# Substitutions in a minibinder for a putative gamma-glutamylcyclotransferase

The target is a putative gamma-glutamylcyclotransferase from the fungal family Mortierellaceae, possibly just one domain of the protein.

Target sequence: MTDPHPCFFYGSLMSTRVLNSVTRPGPEANLYTVPAAIRGYVRYSYHNEPYPGMIATKEEGCIVEGLLVFGHSLMDRFRLDQFEGSEYTREILSVKVLAPVPGDFNVMNGKKPLAAGDVIQSYVYVFTGPHAHLDQSRPWDYEAFKRDHLELWMSTSSDFV

Starting design, a 78-residue helical minibinder: SDEDEEDEAEREAMLERFVDFMSESARDPSAFRDEDFNAALRLFEKLERTDDPEAIAAYFEELVARLDRFKEKEAERR

Co-folded model of the target and the binder:
Amino acid sequence: MTDPHPCFFYGSLMSTRVLNSVTRPGPEANLYTVPAAIRGYVRYSYHNEPYPGMIATKEEGCIVEGLLVFGHSLMDRFRLDQFEGSEYTREILSVKVLAPVPGDFNVMNGKKPLAAGDVIQSYVYVFTGPHAHLDQSRPWDYEAFKRDHLELWMSTSSDFV
Amino acid sequence: SDEDEEDEAEREAMLERFVDFMSESARDPSAFRDEDFNAALRLFEKLERTDDPEAIAAYFEELVARLDRFKEKEAERR
Repeated sequence: MTDPHPCFFYGSLMSTRVLNSVTRPGPEANLYTVPAAIRGYVRYSYHNEPYPGMIATKEEGCIVEGLLVFGHSLMDRFRLDQFEGSEYTREILSVKVLAPVPGDFNVMNGKKPLAAGDVIQSYVYVFTGPHAHLDQSRPWDYEAFKRDHLELWMSTSSDFV
Repeated sequence: SDEDEEDEAEREAMLERFVDFMSESARDPSAFRDEDFNAALRLFEKLERTDDPEAIAAYFEELVARLDRFKEKEAERR
């Protein structure tokens, strides 16, 4: 059963390795991924962990880029909820797509194709834990995460072992 | 048919509410030790992989029964 809302990932789940380890897609999975962005948020590193938290900001011009994924099932959503845990809250937020999306994946909007620049509603896991857990002096960098942290984290964290 | 489409839509709406309930319940890790909760998870996975209408109906009925029993056990612990 396909969830009508896509999900926007801004952190470790932007890695296909991490996402697949959580959702465990079968051969019948029919997923579509596009680059996307959310306005009005900032992304900080979590203290002493390789992943980030994203929180709302009133500062104008703040944008977080990430990936928007269509086609997850309801069980995929359950697995994502478990992976994200209690410090993240799944919210429905407006996200701008940065590339076209075939209409077949846009179930919630009458299967209309999306063009780059279009805005749709998406699930987003916003950090709602104590802000002291985020290092607000250290913006999170996905490429640095992939280069320096991903392999070790996936081999040692109880979320994956 | 139109009736089949309406039944499917109602079932999908209920399944979405069930997933939300299961996610909320799983905030307490003891949910994963409960027989009915784990059976509900397995039934949900079967429902996603099954296209036989009779099997779907049977799995859905059992899913509802399992979640109802789980809810009763949670209420008794309060």

The site centers on a target helix bearing hydrophobic Leu74, Met75 and Phe78 alongside polar Arg77, Arg79, Asp81 and Gln82. Around it lie Arg90 and Tyr123 on strands, and Met1, Glu28 and Ser73 in loops. The binder faced it mainly with helices 1 and 3.

All structures and outcomes here were computed, with nothing measured in a lab. Every substitution was made in the binder, on the best design so far.

## p.Val19Ile and p.Glu48Leu

Val19, on helix 1, rested against the target's Leu74 and Phe78. Glu48, on helix 3, hydrogen-bonded to the target's Ser73 and the backbone of Met75. With both substitutions, the binder's predicted hold loosened sharply.

Ile19 kept valine's partners, but Leu48 found no lasting contact and the binder shifted. Leucine cannot make glutamate's hydrogen bonds, a plausible cause that this pairing could not isolate.

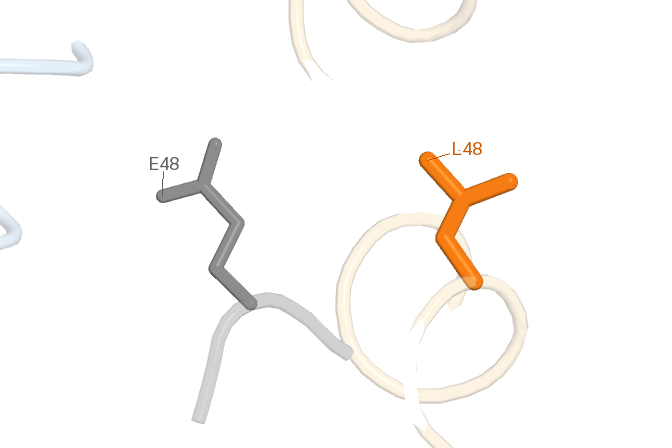
p.Glu48Leu with the old binder overlaid on the new pose, old side chain gray and new orange; target residues, blue in the close-ups, are too distant to appear here. In every panel, a dashed line is a polar contact in that particular model; some don't hold up in repeat predictions, and the text doesn't count them.

## p.Glu16Gly and p.Glu48Gly

Glu16, on helix 1, touched the target's Leu74 and formed a salt bridge with Arg77, while Glu48 bonded to Ser73 and Met75. This variant's modelled grip was about as tight as before.

The Gly16 backbone hydrogen-bonded to Arg77, and Gly48 only grazed the target's Met1. Apparently neither glutamate was indispensable, though one change may have offset the other.

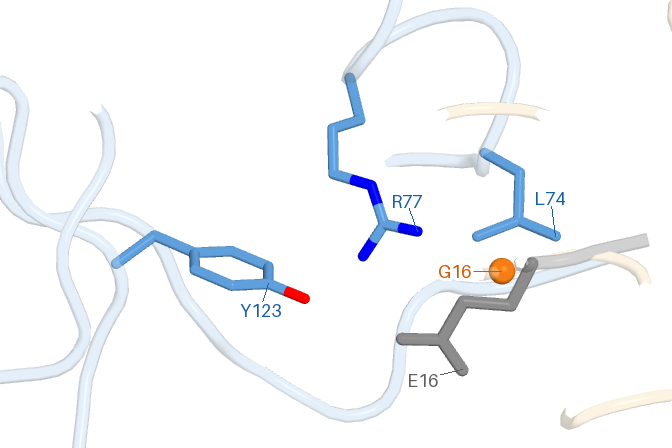
p.Glu16Gly with target Leu74, Arg77 and Tyr123.

## p.Glu48Lys

This substitution reversed the charge of the glutamate beside the target's Ser73 and Met75. Predicted binding was far lower.

Lys48 formed salt bridges with the target's Glu28 and Asp76, but gave up the hydrogen bonds and sat near Arg79. Repulsion from that arginine may have outweighed the new pairings.

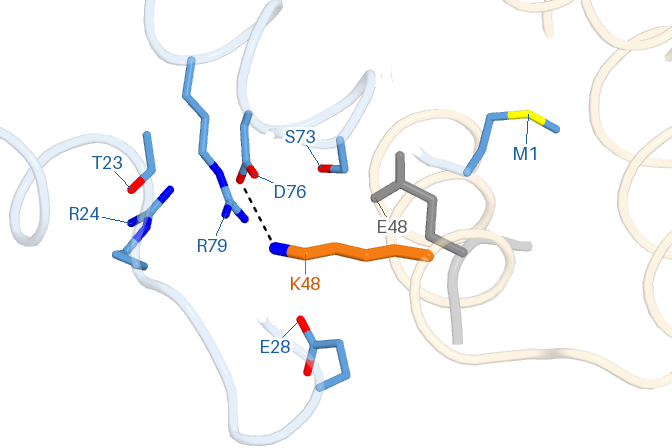
p.Glu48Lys amid target residues including Glu28, Ser73, Asp76 and Arg79.

## p.Leu41Val and p.Glu45Arg

On helix 3, Leu41 leaned on the target's Phe78, and Glu45 formed a salt bridge with Arg79. The computed verdict on the pair was a probable impairment.

Val41 still reached Phe78. Arg45 touched Met75 but put positive charge beside Arg79. Either that repulsion or valine's smaller surface could have been responsible.

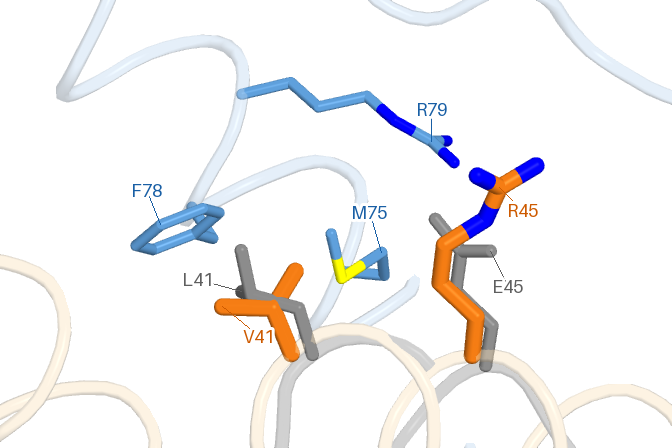
p.Leu41Val and p.Glu45Arg with target Met75, Phe78 and Arg79.

## p.Leu41Gln

Here Leu41, against the target's Phe78, changed alone. Compared with the best design so far, the variant lost on predicted affinity.

Gln41 kept the contact, but a polar amide probably suited this hydrophobic patch less well than leucine.

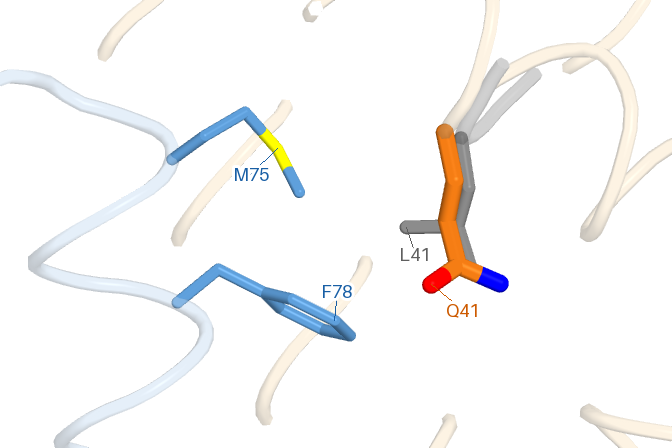
p.Leu41Gln with target Met75 and Phe78.

## p.Ser23Met

Ser23, on helix 1, sat against the target's Asp81 and hydrogen-bonded to it. Under p.Ser23Met, the modelled interface became much weaker.

The binder could no longer be placed reliably. Methionine lacks the hydroxyl and is probably too large for a spot so close to the target.

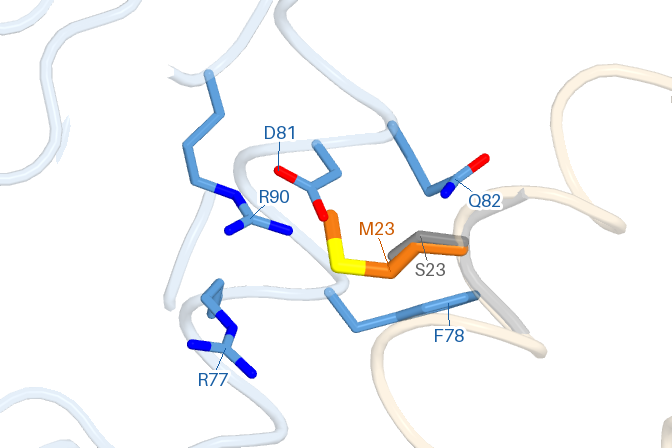
p.Ser23Met overlaid on the earlier pose, near target Arg77, Phe78, Asp81, Gln82 and Arg90.

## p.Phe44Ile

Phe44, on helix 3, covered the target's Leu74 and Met75. With isoleucine there, the predicted hold was essentially unchanged.

Ile44 retained only Met75, suggesting that a smaller hydrophobic side chain could do the job.

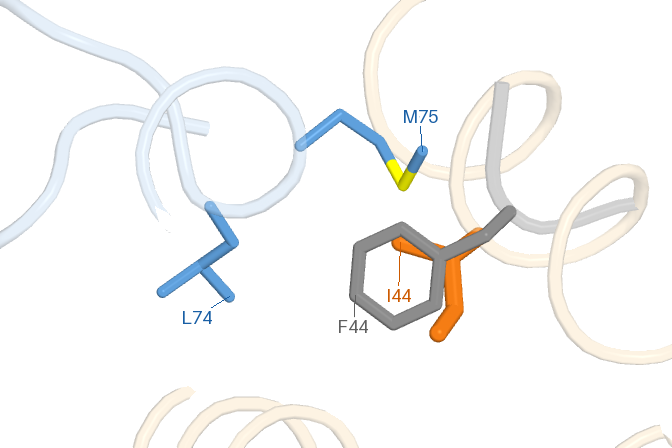
p.Phe44Ile with target Leu74 and Met75.

## p.Leu15Glu and p.Glu48Trp

Leu15, on helix 1, touched the target's Met1, and Glu48 bonded to Ser73 and Met75. The variant's expected grip was far looser than before.

No dependable binding arrangement emerged. Charge at a hydrophobic contact or a bulky ring at a polar one could each have done the damage.

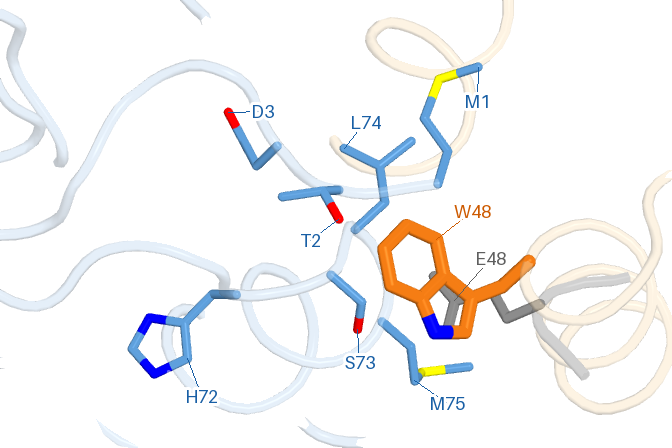
p.Glu48Trp near target residues including Met1, His72, Ser73, Leu74 and Met75.

## p.Val19Ile

Val19, against the target's Leu74 and Phe78, now changed by itself. Predicted binding was higher, and this became the best design so far.

Ile19 had the same partners, and its extra carbon probably filled the space more snugly. That also pointed to Leu48 as the liability in the first variant.

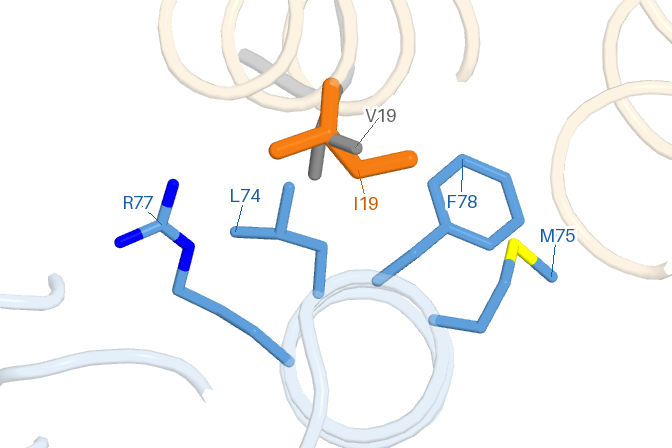
p.Val19Ile with target Leu74, Met75, Arg77 and Phe78.

## p.Arg27His

Arg27, on helix 1, had no persistent contact with the target. The computed verdict on p.Arg27His was a probable wash.

His27 made none either, as expected for a position outside the interface. Arginine stayed.

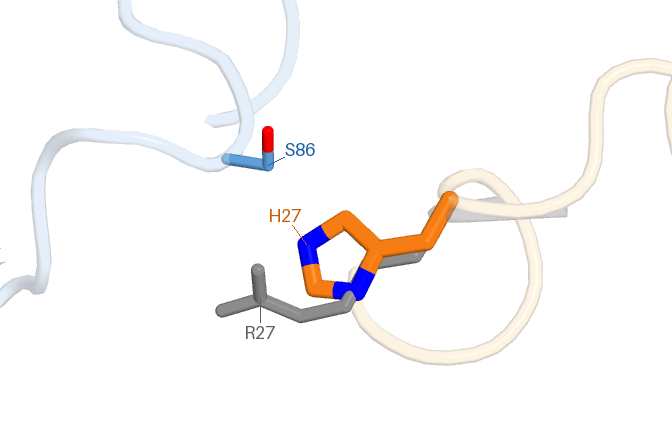
p.Arg27His with target Ser86.

## p.Phe32Tyr and p.Leu41Phe

Phe32, on helix 2, touched the target's Phe78, while Leu41 now met both Met75 and Phe78. Against the best design so far, the variant lost heavily on predicted affinity.

Tyr32 traded Phe78 for a hydrogen bond to Gln82. Phe41 kept leucine's partners, but the binder's Glu45 lost touch with Met75. Lost hydrophobic contact or crowding by the new ring may explain the drop.

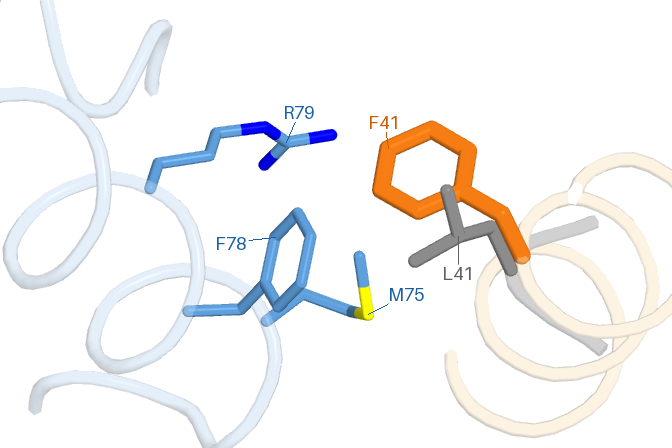
p.Leu41Phe with target Met75, Phe78 and Arg79.

## p.Glu16Asp and p.Glu61Arg

In the Ile19 design, Glu16 touched the target's Leu74 but no longer paired with Arg77. Glu61, on helix 4, had no regular target partner. Under these substitutions, the modelled interface became stronger, and both were carried forward.

Asp16 formed a salt bridge with Arg77, and the binder's Ile19 gained contact with that arginine too. Arg61 stayed off the interface. The shorter acid may have positioned Arg77 better, but neither substitution was tested alone.

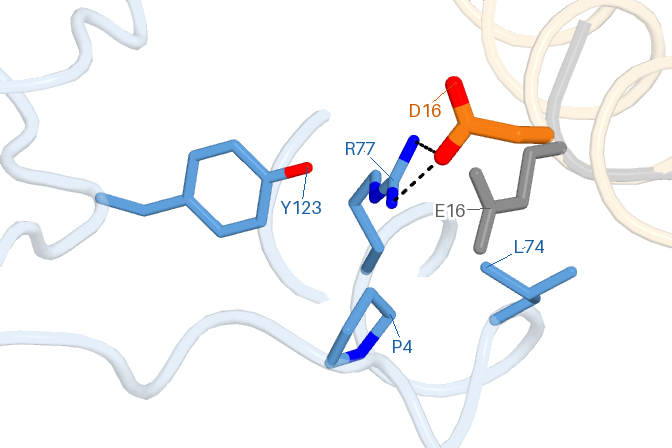
p.Glu16Asp with target Pro4, Leu74, Arg77 and Tyr123.

## p.Asp20Ile

Asp20, on helix 1, formed salt bridges with the target's Arg77 and Arg90, despite lying near Asp81. With isoleucine there, the predicted hold loosened greatly.

Ile20 merely brushed Arg77, and the binder's Ile19, Ser23 and Phe44 lost contacts as well. The acid seems to have anchored helix 1 and steadied its neighbors.

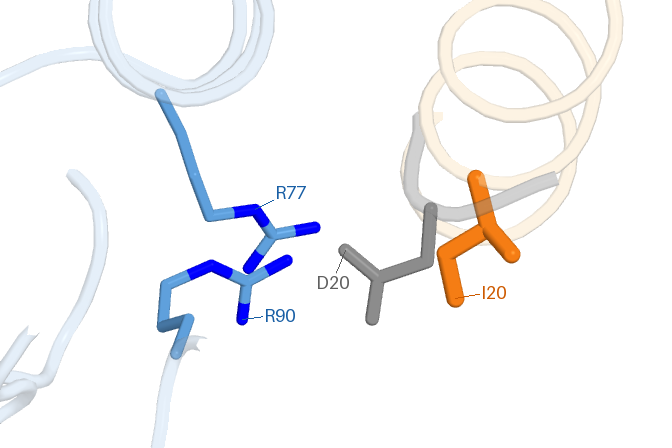
p.Asp20Ile with target Arg77 and Arg90.

## p.Leu41Asp

This substitution put an acid in place of the leucine against the target's Met75 and Phe78. The variant's computed grip was much looser than before.

Its position on the target became uncertain. Burying a carboxylate against hydrophobic side chains is costly, which fits the milder penalty for neutral glutamine.

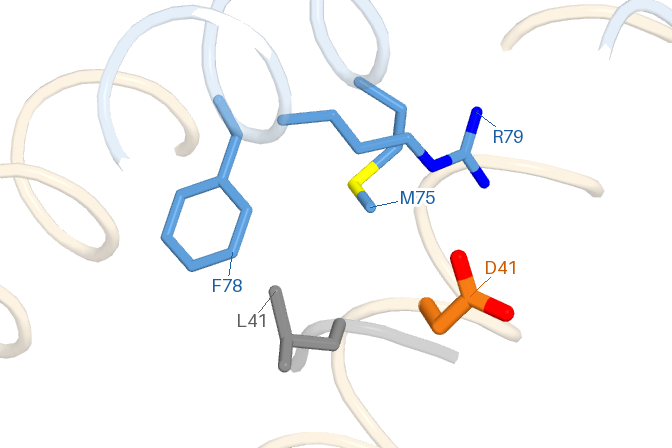
p.Leu41Asp overlaid on the earlier pose, near target Met75, Phe78 and Arg79.

## p.Glu48Met

By now, Glu48 hydrogen-bonded to the target's Ser73 and lay against Met75. For p.Glu48Met, predicted binding was far lower.

No trustworthy complex emerged. Since glycine had been tolerated in a pair, the trouble was probably a sizable hydrophobic group at a polar site, beyond any lost hydrogen bond.

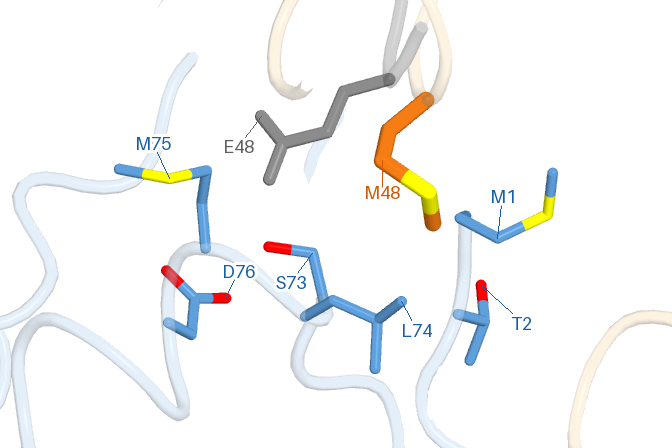
p.Glu48Met overlaid on the earlier pose, near target residues including Ser73, Met75 and Asp76.

## p.Glu48Gln

The same glutamate, bonded to the target's Ser73, was replaced by its neutral amide counterpart. The computed verdict was a probable wash, and Glu48 stayed.

Gln48 hydrogen-bonded to both Ser73 and the target's Glu28. Negative charge therefore seemed unnecessary when shape and polarity were preserved.

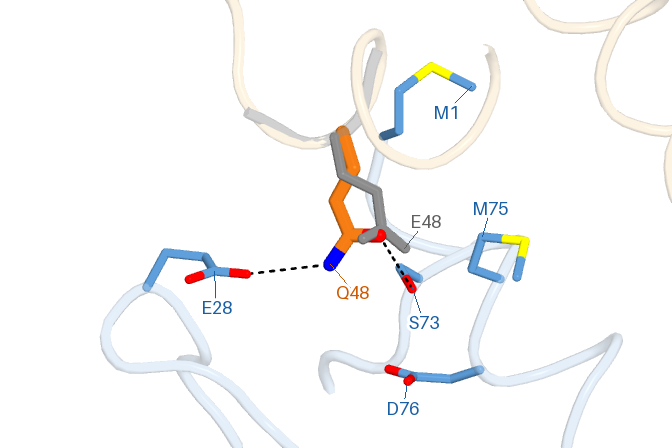
p.Glu48Gln with target Met1, Glu28, Ser73, Met75 and Asp76.

## p.Ser23His and p.Leu41Ile

Ser23 bonded to the target's Asp81, and Leu41 met Met75 and Phe78. Against the best design so far, this variant lost on predicted affinity by a wide margin.

His23 kept the Asp81 bond and reached Phe78, while Ile41 lost Phe78. Despite new contacts elsewhere, the binder's Asp16, Ile19 and Asp20 all lost their interactions with Arg77. The larger histidine may have displaced helix 1, though Ile41 could share the blame.

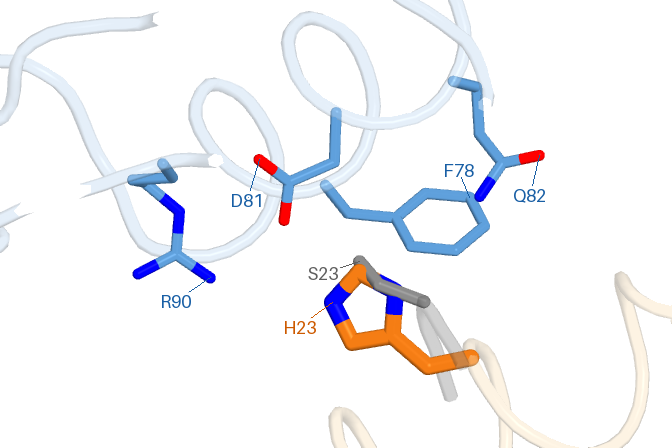
p.Ser23His with target Phe78, Asp81, Gln82 and Arg90.

## What this target wants

The best design overall carried p.Glu16Asp, p.Val19Ile and p.Glu61Arg. It was predicted to bind far better than the start, through a confidently modelled interface.

Final sequence: SDEDEEDEAEREAMLDRFIDFMSESARDPSAFRDEDFNAALRLFEKLERTDDPEAIAAYFRELVARLDRFKEKEAERR

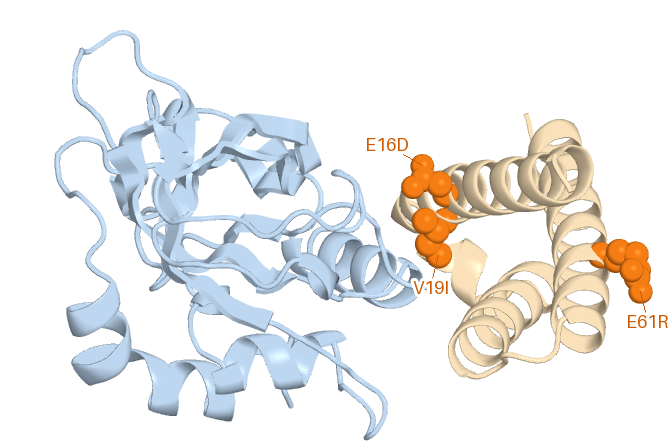
The final complex, with the target pale blue, the binder pale orange and the changed side chains as orange spheres.

The predictions favor a closely fitted hydrophobic cover over the target's Leu74, Met75 and Phe78, supplied by the binder's Ile19, Met22, Ala26, Phe32, Phe37, Leu41 and Phe44. Isoleucine beat valine at 19 and could replace phenylalanine at 44. Leucine was preferred at 41, where polar replacements hurt on their own and other hydrophobic ones appeared only in losing pairs.

Around that core, they favor acids facing the target's arginines: above all Asp20 for Arg77 and Arg90, with less direct support for Asp16 at Arg77 and Glu45 at Arg79. Position 23 appears to need a small polar side chain for the target's Asp81, and position 48 suits glutamate or glutamine beside Ser73. The modelled results argue against bulk at 23, losing the acid at 20, burying charge at 41, and placing lysine or large hydrophobic side chains at 48.